# Reading a nanobody interface, one round at a time

The target is a DNA-binding transcriptional regulator of the ArsR family, from Actinomadura.

Target sequence: MPDQATSSSLPEPELRCGAVVEPPSEKLREFLRGLASEQRQQMLELFAGGVELTVGTVAERLGVGQSNASQQLAVLRRGGLLTSRKDGKQVRYRVDTRSVERSLTELQAYLRTCCPPQDDNAADA

Starting nanobody, numbered straight along the chain like the target: EVQLVESGGGLVQAGGSLGLSCSASGLTVKSSVMGWYRQAPGKQREFVARILRSGITDYADTVKGRFTISRDNAKNTVYLQMNSLKPEDTAVYYCSSDALLGKSYWGQGTLVTVSS

Predicted structure:
Amino acid sequence: MPDQATSSSLPEPELRCGAVVEPPSEKLREFLRGLASEQRQQMLELFAGGVELTVGTVAERLGVGQSNASQQLAVLRRGGLLTSRKDGKQVRYRVDTRSVERSLTELQAYLRTCCPPQDDNAADA
Amino acid sequence: EVQLVESGGGLVQAGGSLGLSCSASGLTVKSSVMGWYRQAPGKQREFVARILRSGITDYADTVKGRFTISRDNAKNTVYLQMNSLKPEDTAVYYCSSDALLGKSYWGQGTLVTVSS
Repeated sequence: MPDQATSSSLPEPELRCGAVVEPPSEKLREFLRGLASEQRQQMLELFAGGVELTVGTVAERLGVGQSNASQQLAVLRRGGLLTSRKDGKQVRYRVDTRSVERSLTELQAYLRTCCPPQDDNAADA
Repeated sequence: EVQLVESGGGLVQAGGSLGLSCSASGLTVKSSVMGWYRQAPGKQREFVARILRSGITDYADTVKGRFTISRDNAKNTVYLQMNSLKPEDTAVYYCSSDALLGKSYWGQGTLVTVSS
């Protein structure tokens, strides 16, 4: 079944071997946007230790308005840094560990985009 | 390996003061979110205080105005100054290093007993 040779010529390499490097996914870009702000970095630290916090508590602890805290928490949620759940009338946030780990894996893969190893005869010595 | 070692616990009369210390090794206090938690017999461990990497401090409502968390980055040590102590502050106090990902690290605890 060698008729798939043309499809196997499709990109497998990551490093700059003349191939077009794919841009980060939209999810990865939102993750990076979430981390890019000093205010949001400080806000994230409040969630260390796996705690779950309301918008009001975050606002109080950072000394910011509730509208501002709500907007910034939404940016962190869109970026997959936080997840939320409803608790009655309140929304509670916590770190979204799995989403962060997926984004870190994608970021690492993007940054390590490379050509295949130059040792093309390494199939089996 | 991370080690957190609390000290300074003891018996104190209500209204008194006590200072706790937490020596850290295997991590840098300046670069960590450090905290104090406590556990009374038969109760769940509860948050007391934390200090963020930025230096922002955070306290449980039950201790605000009476307890102060601080750190000495040169000594890689975190402190909890406890003033105006009450019998309900009686607990084992634990130092922590809290992470956004992964597990928090905990010390062995130091017992604080506040007698009336």

Every structure and binding effect described here is computed; nothing has been measured.

## 1. R50E, I56G and L101S

In the starting nanobody, R50 in CDR2 uses its side chain to hydrogen-bond the backbone of target residues L46 and A48. I56, also in CDR2, only grazes target Q42, R61 and L62. L101 in CDR3 packs against target T97 and V100. Which direction does binding move with R50E, I56G and L101S together?

Result: Downward, and by a large margin, according to the prediction. The starting design remains the best design so far. The model no longer settles on a trustworthy pose, so there are no new contacts to read. A likely reason is that the trio swaps a positive charge for a negative one and removes two greasy side chains, but the round cannot say which loss matters most.

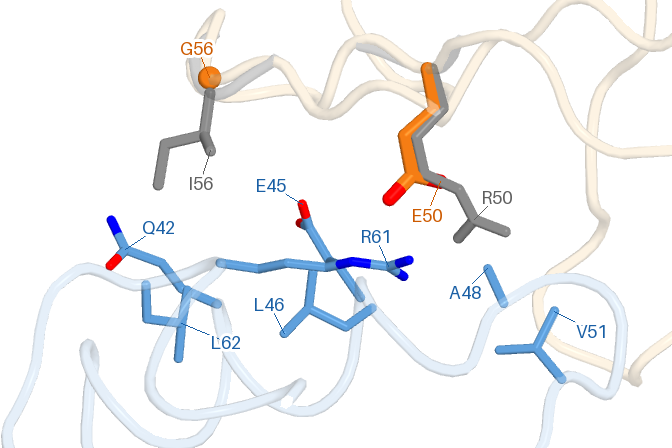
Close-up of R50E and I56G, with the variant laid onto the earlier design's pose, near target residues Q42, E45, L46, A48 and R61; old side chains are gray, new ones orange and the target's residues blue. These views use one predicted model apiece and draw its polar contacts as dashes; a bond that most other predictions lack is treated as absent in the text.

## 2. L52F

L52 sits in CDR2 and packs on target E45 and L46, on a helix. How would you describe the impact of L52F on binding?

Result: Negligible, most likely; the model ranks the two designs about level, and the best design so far stays as it is. F52 packs on the same two target residues. Both side chains are hydrophobic, which probably explains why little changes.

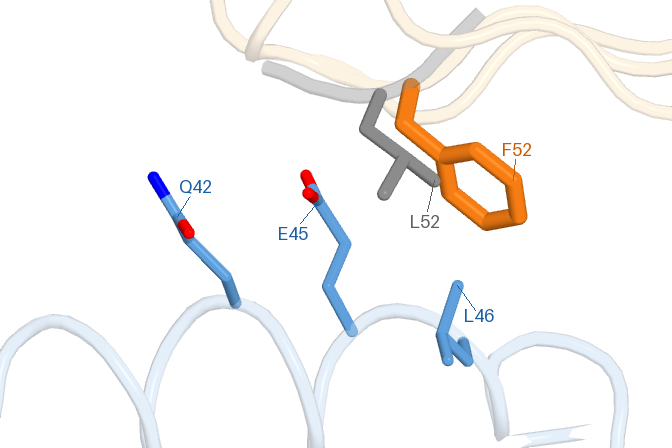
Close-up of L52F beside target residues Q42, E45 and L46.

## 3. D58S

D58, in CDR2, packs on target R61 and forms a salt bridge with it. Give a verdict on D58S: tighter, looser, or same binding?

Result: About the same, as modelled, so D58 stays in the best design so far. S58 still packs on R61, but serine has no charge and the salt bridge is gone. The flat outcome suggests that this charge pair adds little to predicted binding.

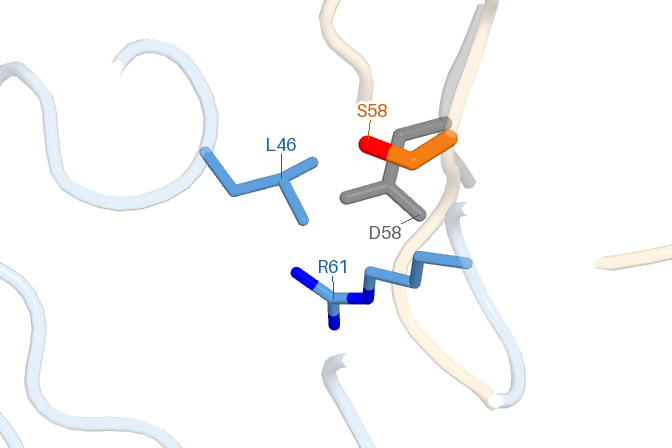
Close-up of D58S beside target residues L46 and R61.

## 4. V33L, R53L and L101I

V33 in CDR1 packs on target E45 and A48. R53 in CDR2 also packs on E45, and its backbone hydrogen-bonds that residue. L101 in CDR3 packs on target T97 and V100. Which way does binding move with V33L, R53L and L101I together?

Result: Upward, the model predicts, and all three substitutions carry forward into a new best design so far. L33 keeps E45 but loses A48, while L53 and I101 keep the contacts of the residues they replace. Elsewhere, the binder's R50 now packs on A48 and its D58 on L46, though its D61 comes near the like-charged E60. The extra packing may help, but the gain belongs to the trio, not to any one member.

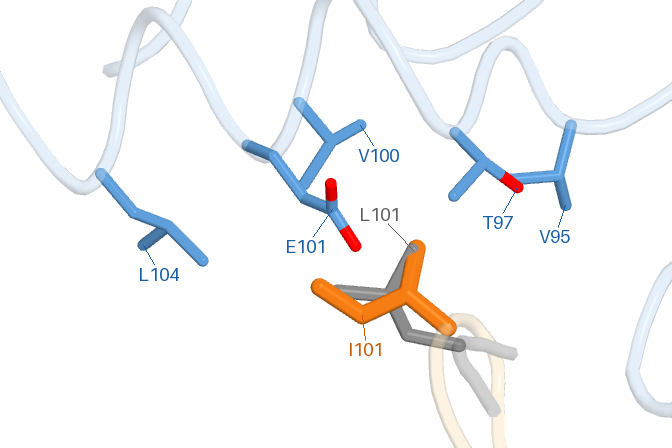
Close-up of L101I beside target residues V95, T97, V100, E101 and L104.

## 5. L100I

In the best design so far, L100 in CDR3 packs on target L44 and A48. How would you describe the impact of L100I on binding?

Result: Positive, most likely, and I100 joins the best design so far. It keeps L44 and trades A48 for V95, a strand residue. Leucine and isoleucine are equally greasy and differ in shape, so the likely reason is a better fit against this hydrophobic patch.

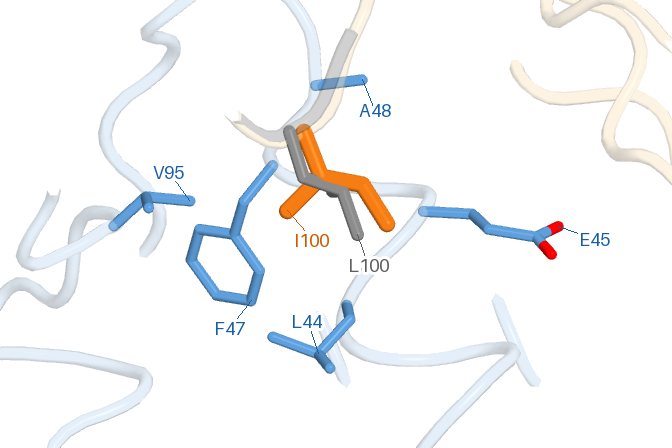
Close-up of L100I beside target residues L44, E45, F47, A48 and V95.

## 6. R50N, L52R and I56Y

All three positions lie in CDR2. R50 hydrogen-bonds the backbone of target L46 and A48 through its side chain and packs on A48; L52 packs on E45 and L46; I56 has only light contact with Q42, R61 and L62. Give a verdict on R50N, L52R and I56Y: tighter, looser, or same binding?

Result: Much looser, by prediction, and none of the three is kept. No dependable pose emerges. One plausible reason is that R52 puts a charge where a greasy side chain had packed, while N50 is shorter than arginine and uncharged. The round does not separate these effects from that of Y56.

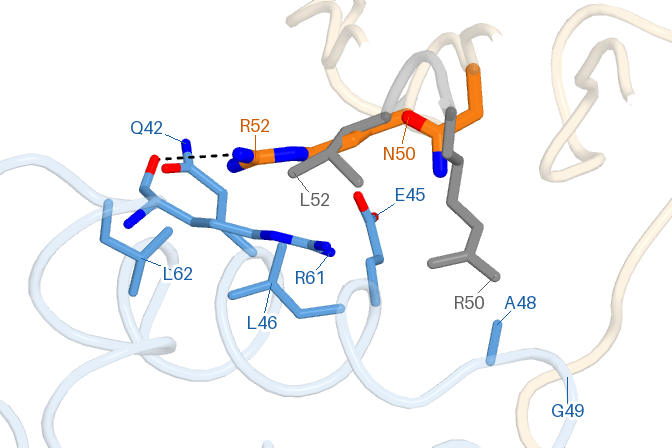
Close-up of L52R and R50N beside target residues Q42, E45, L46, A48 and R61.

## 7. L33F, R50A and I56P

L33 in CDR1 packs on target E45. In CDR2, R50 holds the backbone of L46 and A48 and packs on A48, while I56 brushes Q42, R61 and L62. Which direction does binding move with L33F, R50A and I56P?

Result: Sharply downward, the computation suggests, so the best design so far is unchanged. Again the model finds no pose it can stand behind. Alanine cannot make arginine's side-chain hydrogen bonds, which probably contributes, but F33 and P56 arrive in the same round and share the suspicion.

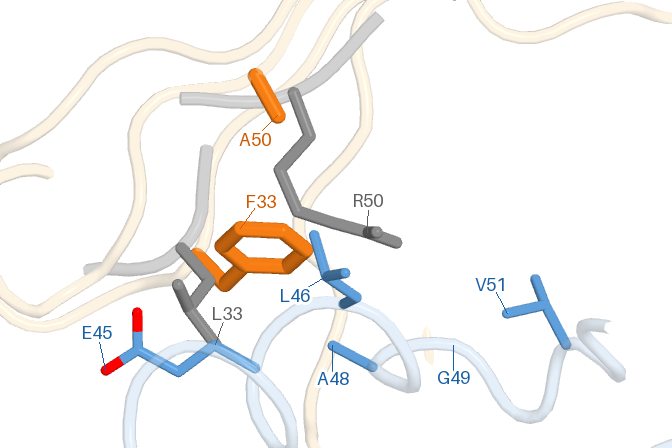
Close-up of R50A and L33F beside target residues E45, L46, A48, G49 and V51.

## 8. L33I, I100L and S104T

L33 packs on target E45. In CDR3, I100 packs on L44 and V95, and S104 lightly touches G49. How would you describe the impact of L33I, I100L and S104T on binding?

Result: Strongly negative, most likely, and the best design so far keeps its own residues. I33 packs on both E45 and A48, L100 returns from V95 to A48, and T104 touches G49 as lightly as before. Around them, the binder's R50 shifts its packing from A48 to L46 and nears the like-charged R61, D58 lets go of L46, and the backbone of Y59 loses a hydrogen bond to R61. I100L exactly undoes round 5, so it probably accounts for part of the fall; the rest cannot be assigned.

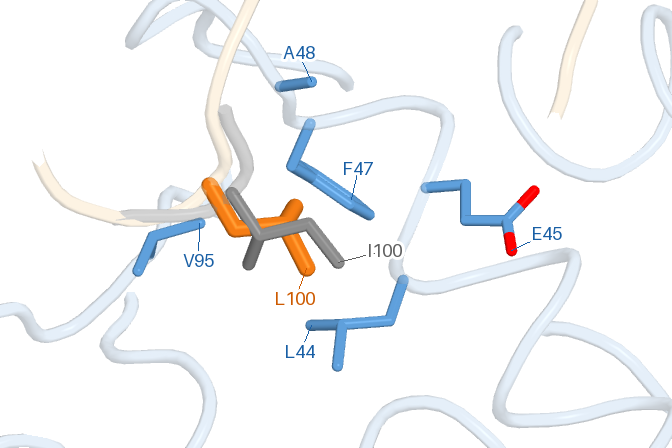
Close-up of I100L beside target residues L44, E45, F47, A48 and V95.

## 9. I101L

I101 in CDR3 packs on target T97 and V100. Here it changes alone. Give a verdict on I101L: tighter, looser, or same binding?

Result: Looser, in the model's estimate, so I101 stays. L101 packs on the same two residues, but the binder's R50 no longer packs on A48, and the backbone of Y59 loses its hydrogen bond to R61. With greasiness equal, side-chain shape is the likely difference. This also hints that L101I contributes to the gain in round 4.

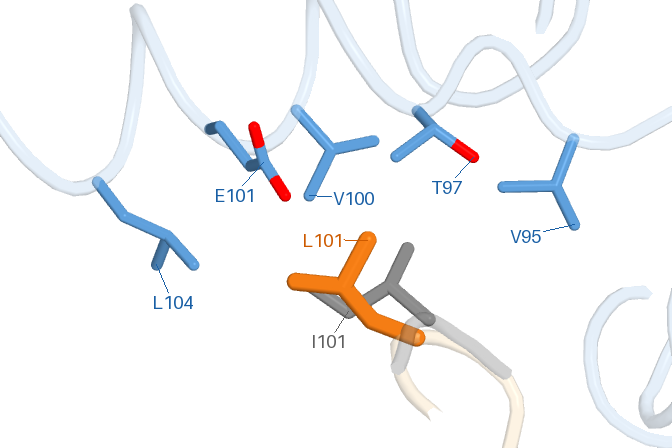
Close-up of I101L beside target residues V95, T97, V100, E101 and L104.

## 10. D58V

D58 in CDR2 now packs on target L46 and R61 and keeps its salt bridge with R61. Which direction does binding move with D58V?

Result: Upward, as predicted, and V58 enters the best design so far. It packs on the same two residues without the salt bridge. Nearby, the binder's F47 now packs on R61 and R50 adds a hydrogen bond to the backbone of E45, although the backbone of Y59 loses its bond to R61. Valine is hydrophobic and suits L46, which may outweigh the lost charge pair; round 3 already suggests that pair is dispensable.

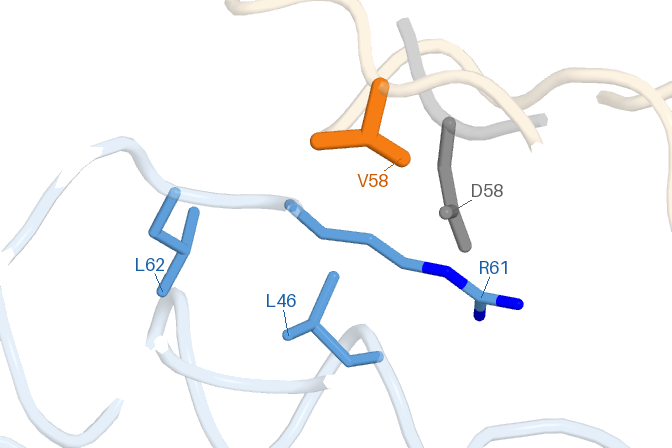
Close-up of D58V beside target residues L46, R61 and L62.

## 11. R50Y, I100V and I101F

R50 now hydrogen-bonds the backbone of target E45, L46 and A48 and packs on A48. In CDR3, I100 packs on L44, E45 and V95, and I101 on V100. How would you describe the impact of R50Y, I100V and I101F on binding?

Result: Very negative, most likely; the best design so far stands. Y50 keeps only the hydrogen bond to A48's backbone, along with its packing there. V100 loses V95, and F101 still packs on V100. The lost hydrogen bonds and the smaller side chain at 100 are both plausible causes, though the three changes remain tangled.

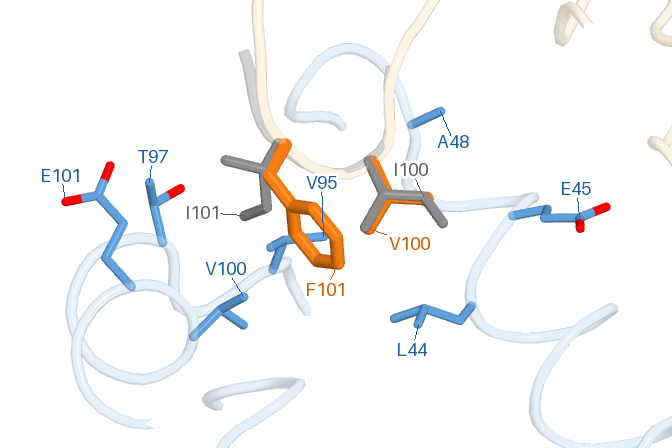
Close-up of I100V and I101F beside target residues L44, E45, V95, T97 and V100.

## 12. L52F, S54I and I100F

L52 in CDR2 packs on target Q42, E45 and L46. S54, also in CDR2, hydrogen-bonds Q42. I100 in CDR3 packs on L44, E45 and V95. Give a verdict on L52F, S54I and I100F: tighter, looser, or same binding?

Result: Far looser, on the model's reckoning, and all three are dropped. The predicted pose is too uncertain to interpret. L52F alone is neutral in round 2, though in an earlier design, so suspicion leans towards the other two: I54 cannot hydrogen-bond through its side chain, and F100 is bulkier than isoleucine.

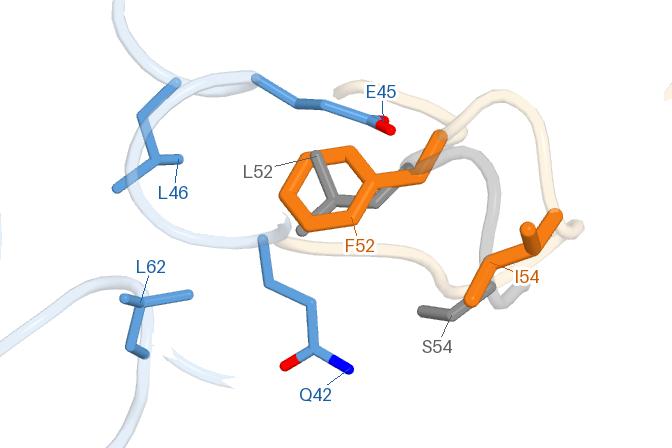
Close-up of L52F and S54I beside target residues Q42, E45, L46 and L62.

## 13. S54T

S54 in CDR2 hydrogen-bonds target Q42. Which direction does binding move with S54T?

Result: Nowhere; predicted binding stays flat, and S54 is retained. T54 makes the same hydrogen bond. Threonine keeps serine's hydroxyl group, which probably explains the match.

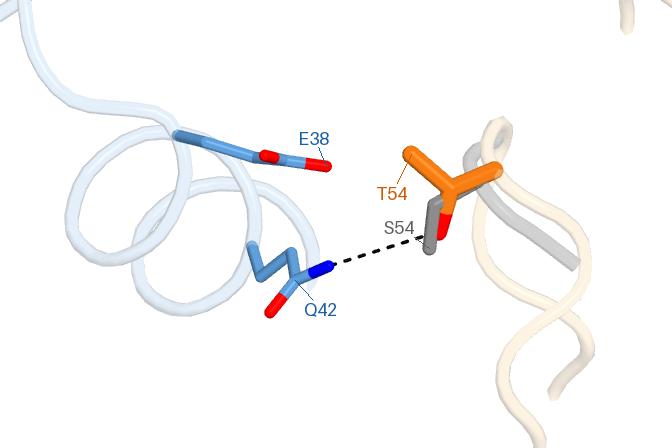
Close-up of S54T beside target residues E38 and Q42.

## 14. S104A

S104, near the end of CDR3, makes slight contact with target G49. How would you describe the impact of S104A on binding?

Result: Negative, most likely, so S104 remains in the best design so far. A104 has no lasting contact with the target. Alanine lacks serine's hydroxyl, which may matter here, but so slight a contact does not fully explain the drop.

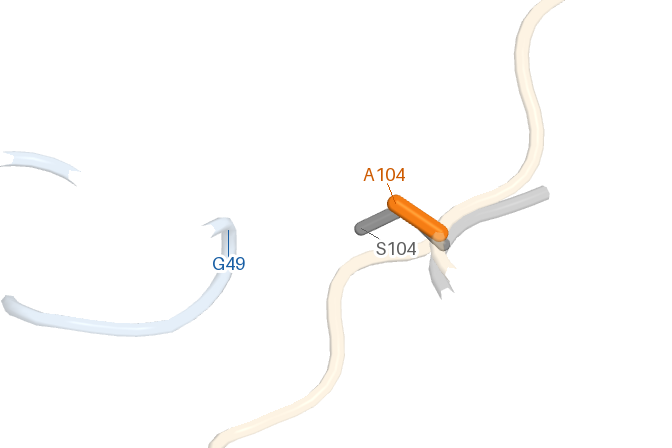
Close-up of S104A beside target residue G49.

## 15. S54E

This round returns to S54 and its hydrogen bond to target Q42, now with a longer, charged replacement. Give a verdict on S54E: tighter, looser, or same binding?

Result: About the same, by the model's ranking, and S54 stays. E54 holds no stable contact with the target, while the binder's I56 now packs on Q42. That new packing may offset the lost hydrogen bond, which looks dispensable.

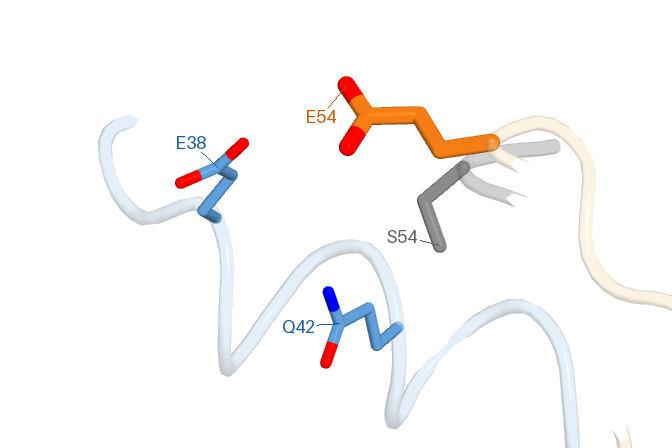
Close-up of S54E beside target residues E38 and Q42.

## 16. L33W

L33 in CDR1 packs on target E45. Which direction does binding move with L33W?

Result: Steeply downward, the model predicts, so L33 stays. W33 still packs on E45 and adds a hydrogen bond to it, and the binder's I100 gains packing on A48. However, R50 loses its hydrogen bond to the backbone of E45. Tryptophan's bulk is the likely problem, perhaps by disturbing R50.

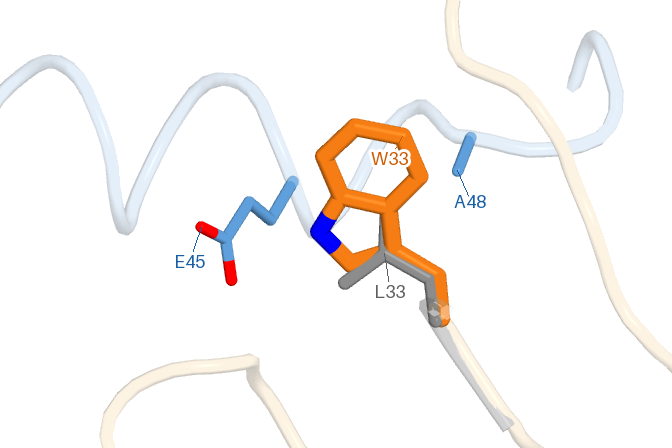
Close-up of L33W beside target residues E45 and A48.

## The best design overall

The overall best is the design from round 10. It carries V33L, R53L, D58V, L100I and L101I, and is predicted to bind far better than the start.

Final nanobody: EVQLVESGGGLVQAGGSLGLSCSASGLTVKSSLMGWYRQAPGKQREFVARILLSGITVYADTVKGRFTISRDNAKNTVYLQMNSLKPEDTAVYYCSSDAIIGKSYWGQGTLVTVSS

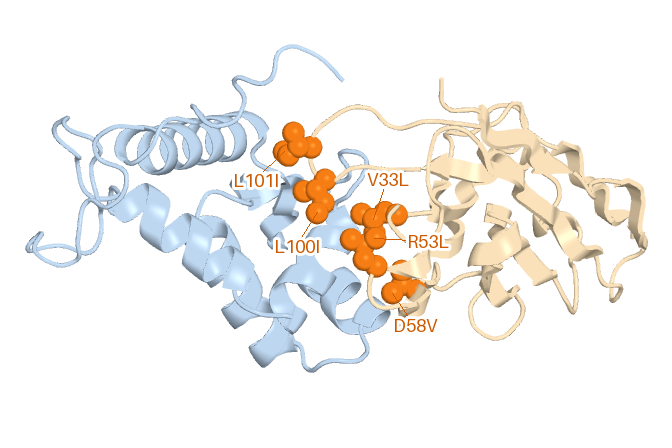
The whole final complex, with the target in pale blue, the binder in pale orange, and the side chains that differ from the start as orange spheres.

## What this target wants from a binder

The predictions favor a greasy surface built around one arginine. Position 50 faces the exposed backbone of target E45, L46 and A48, and arginine's side chain can hydrogen-bond it. Glutamate, asparagine, alanine and tyrosine all appear in much weaker designs, though never alone, so keeping R50 is a strong suggestion rather than a proven rule.

At 100 and 101, beside L44, V95 and V100, the predictions favor isoleucine. Leucine is the better-tested alternative and does worse at both positions; valine or phenylalanine at 100, and serine or phenylalanine at 101, appear only in failing combinations. At 58, valine is preferred against L46 and R61, and the salt bridge to R61 seems unnecessary.

Position 33 seems to want a medium-sized hydrophobic residue against E45. Leucine arrives in a successful trio, and tryptophan alone is predicted to be costly. At 52, leucine works and phenylalanine is neutral by itself, while arginine appears only in a failed trio. Leucine at 53 is promising but never isolated.

Position 54 tolerates serine, threonine or glutamate, and serine is the safer choice over alanine at 104. Changes at 56 are never tested alone, so its role stays open. Above all, the predictions advise against disturbing R50 or crowding position 33.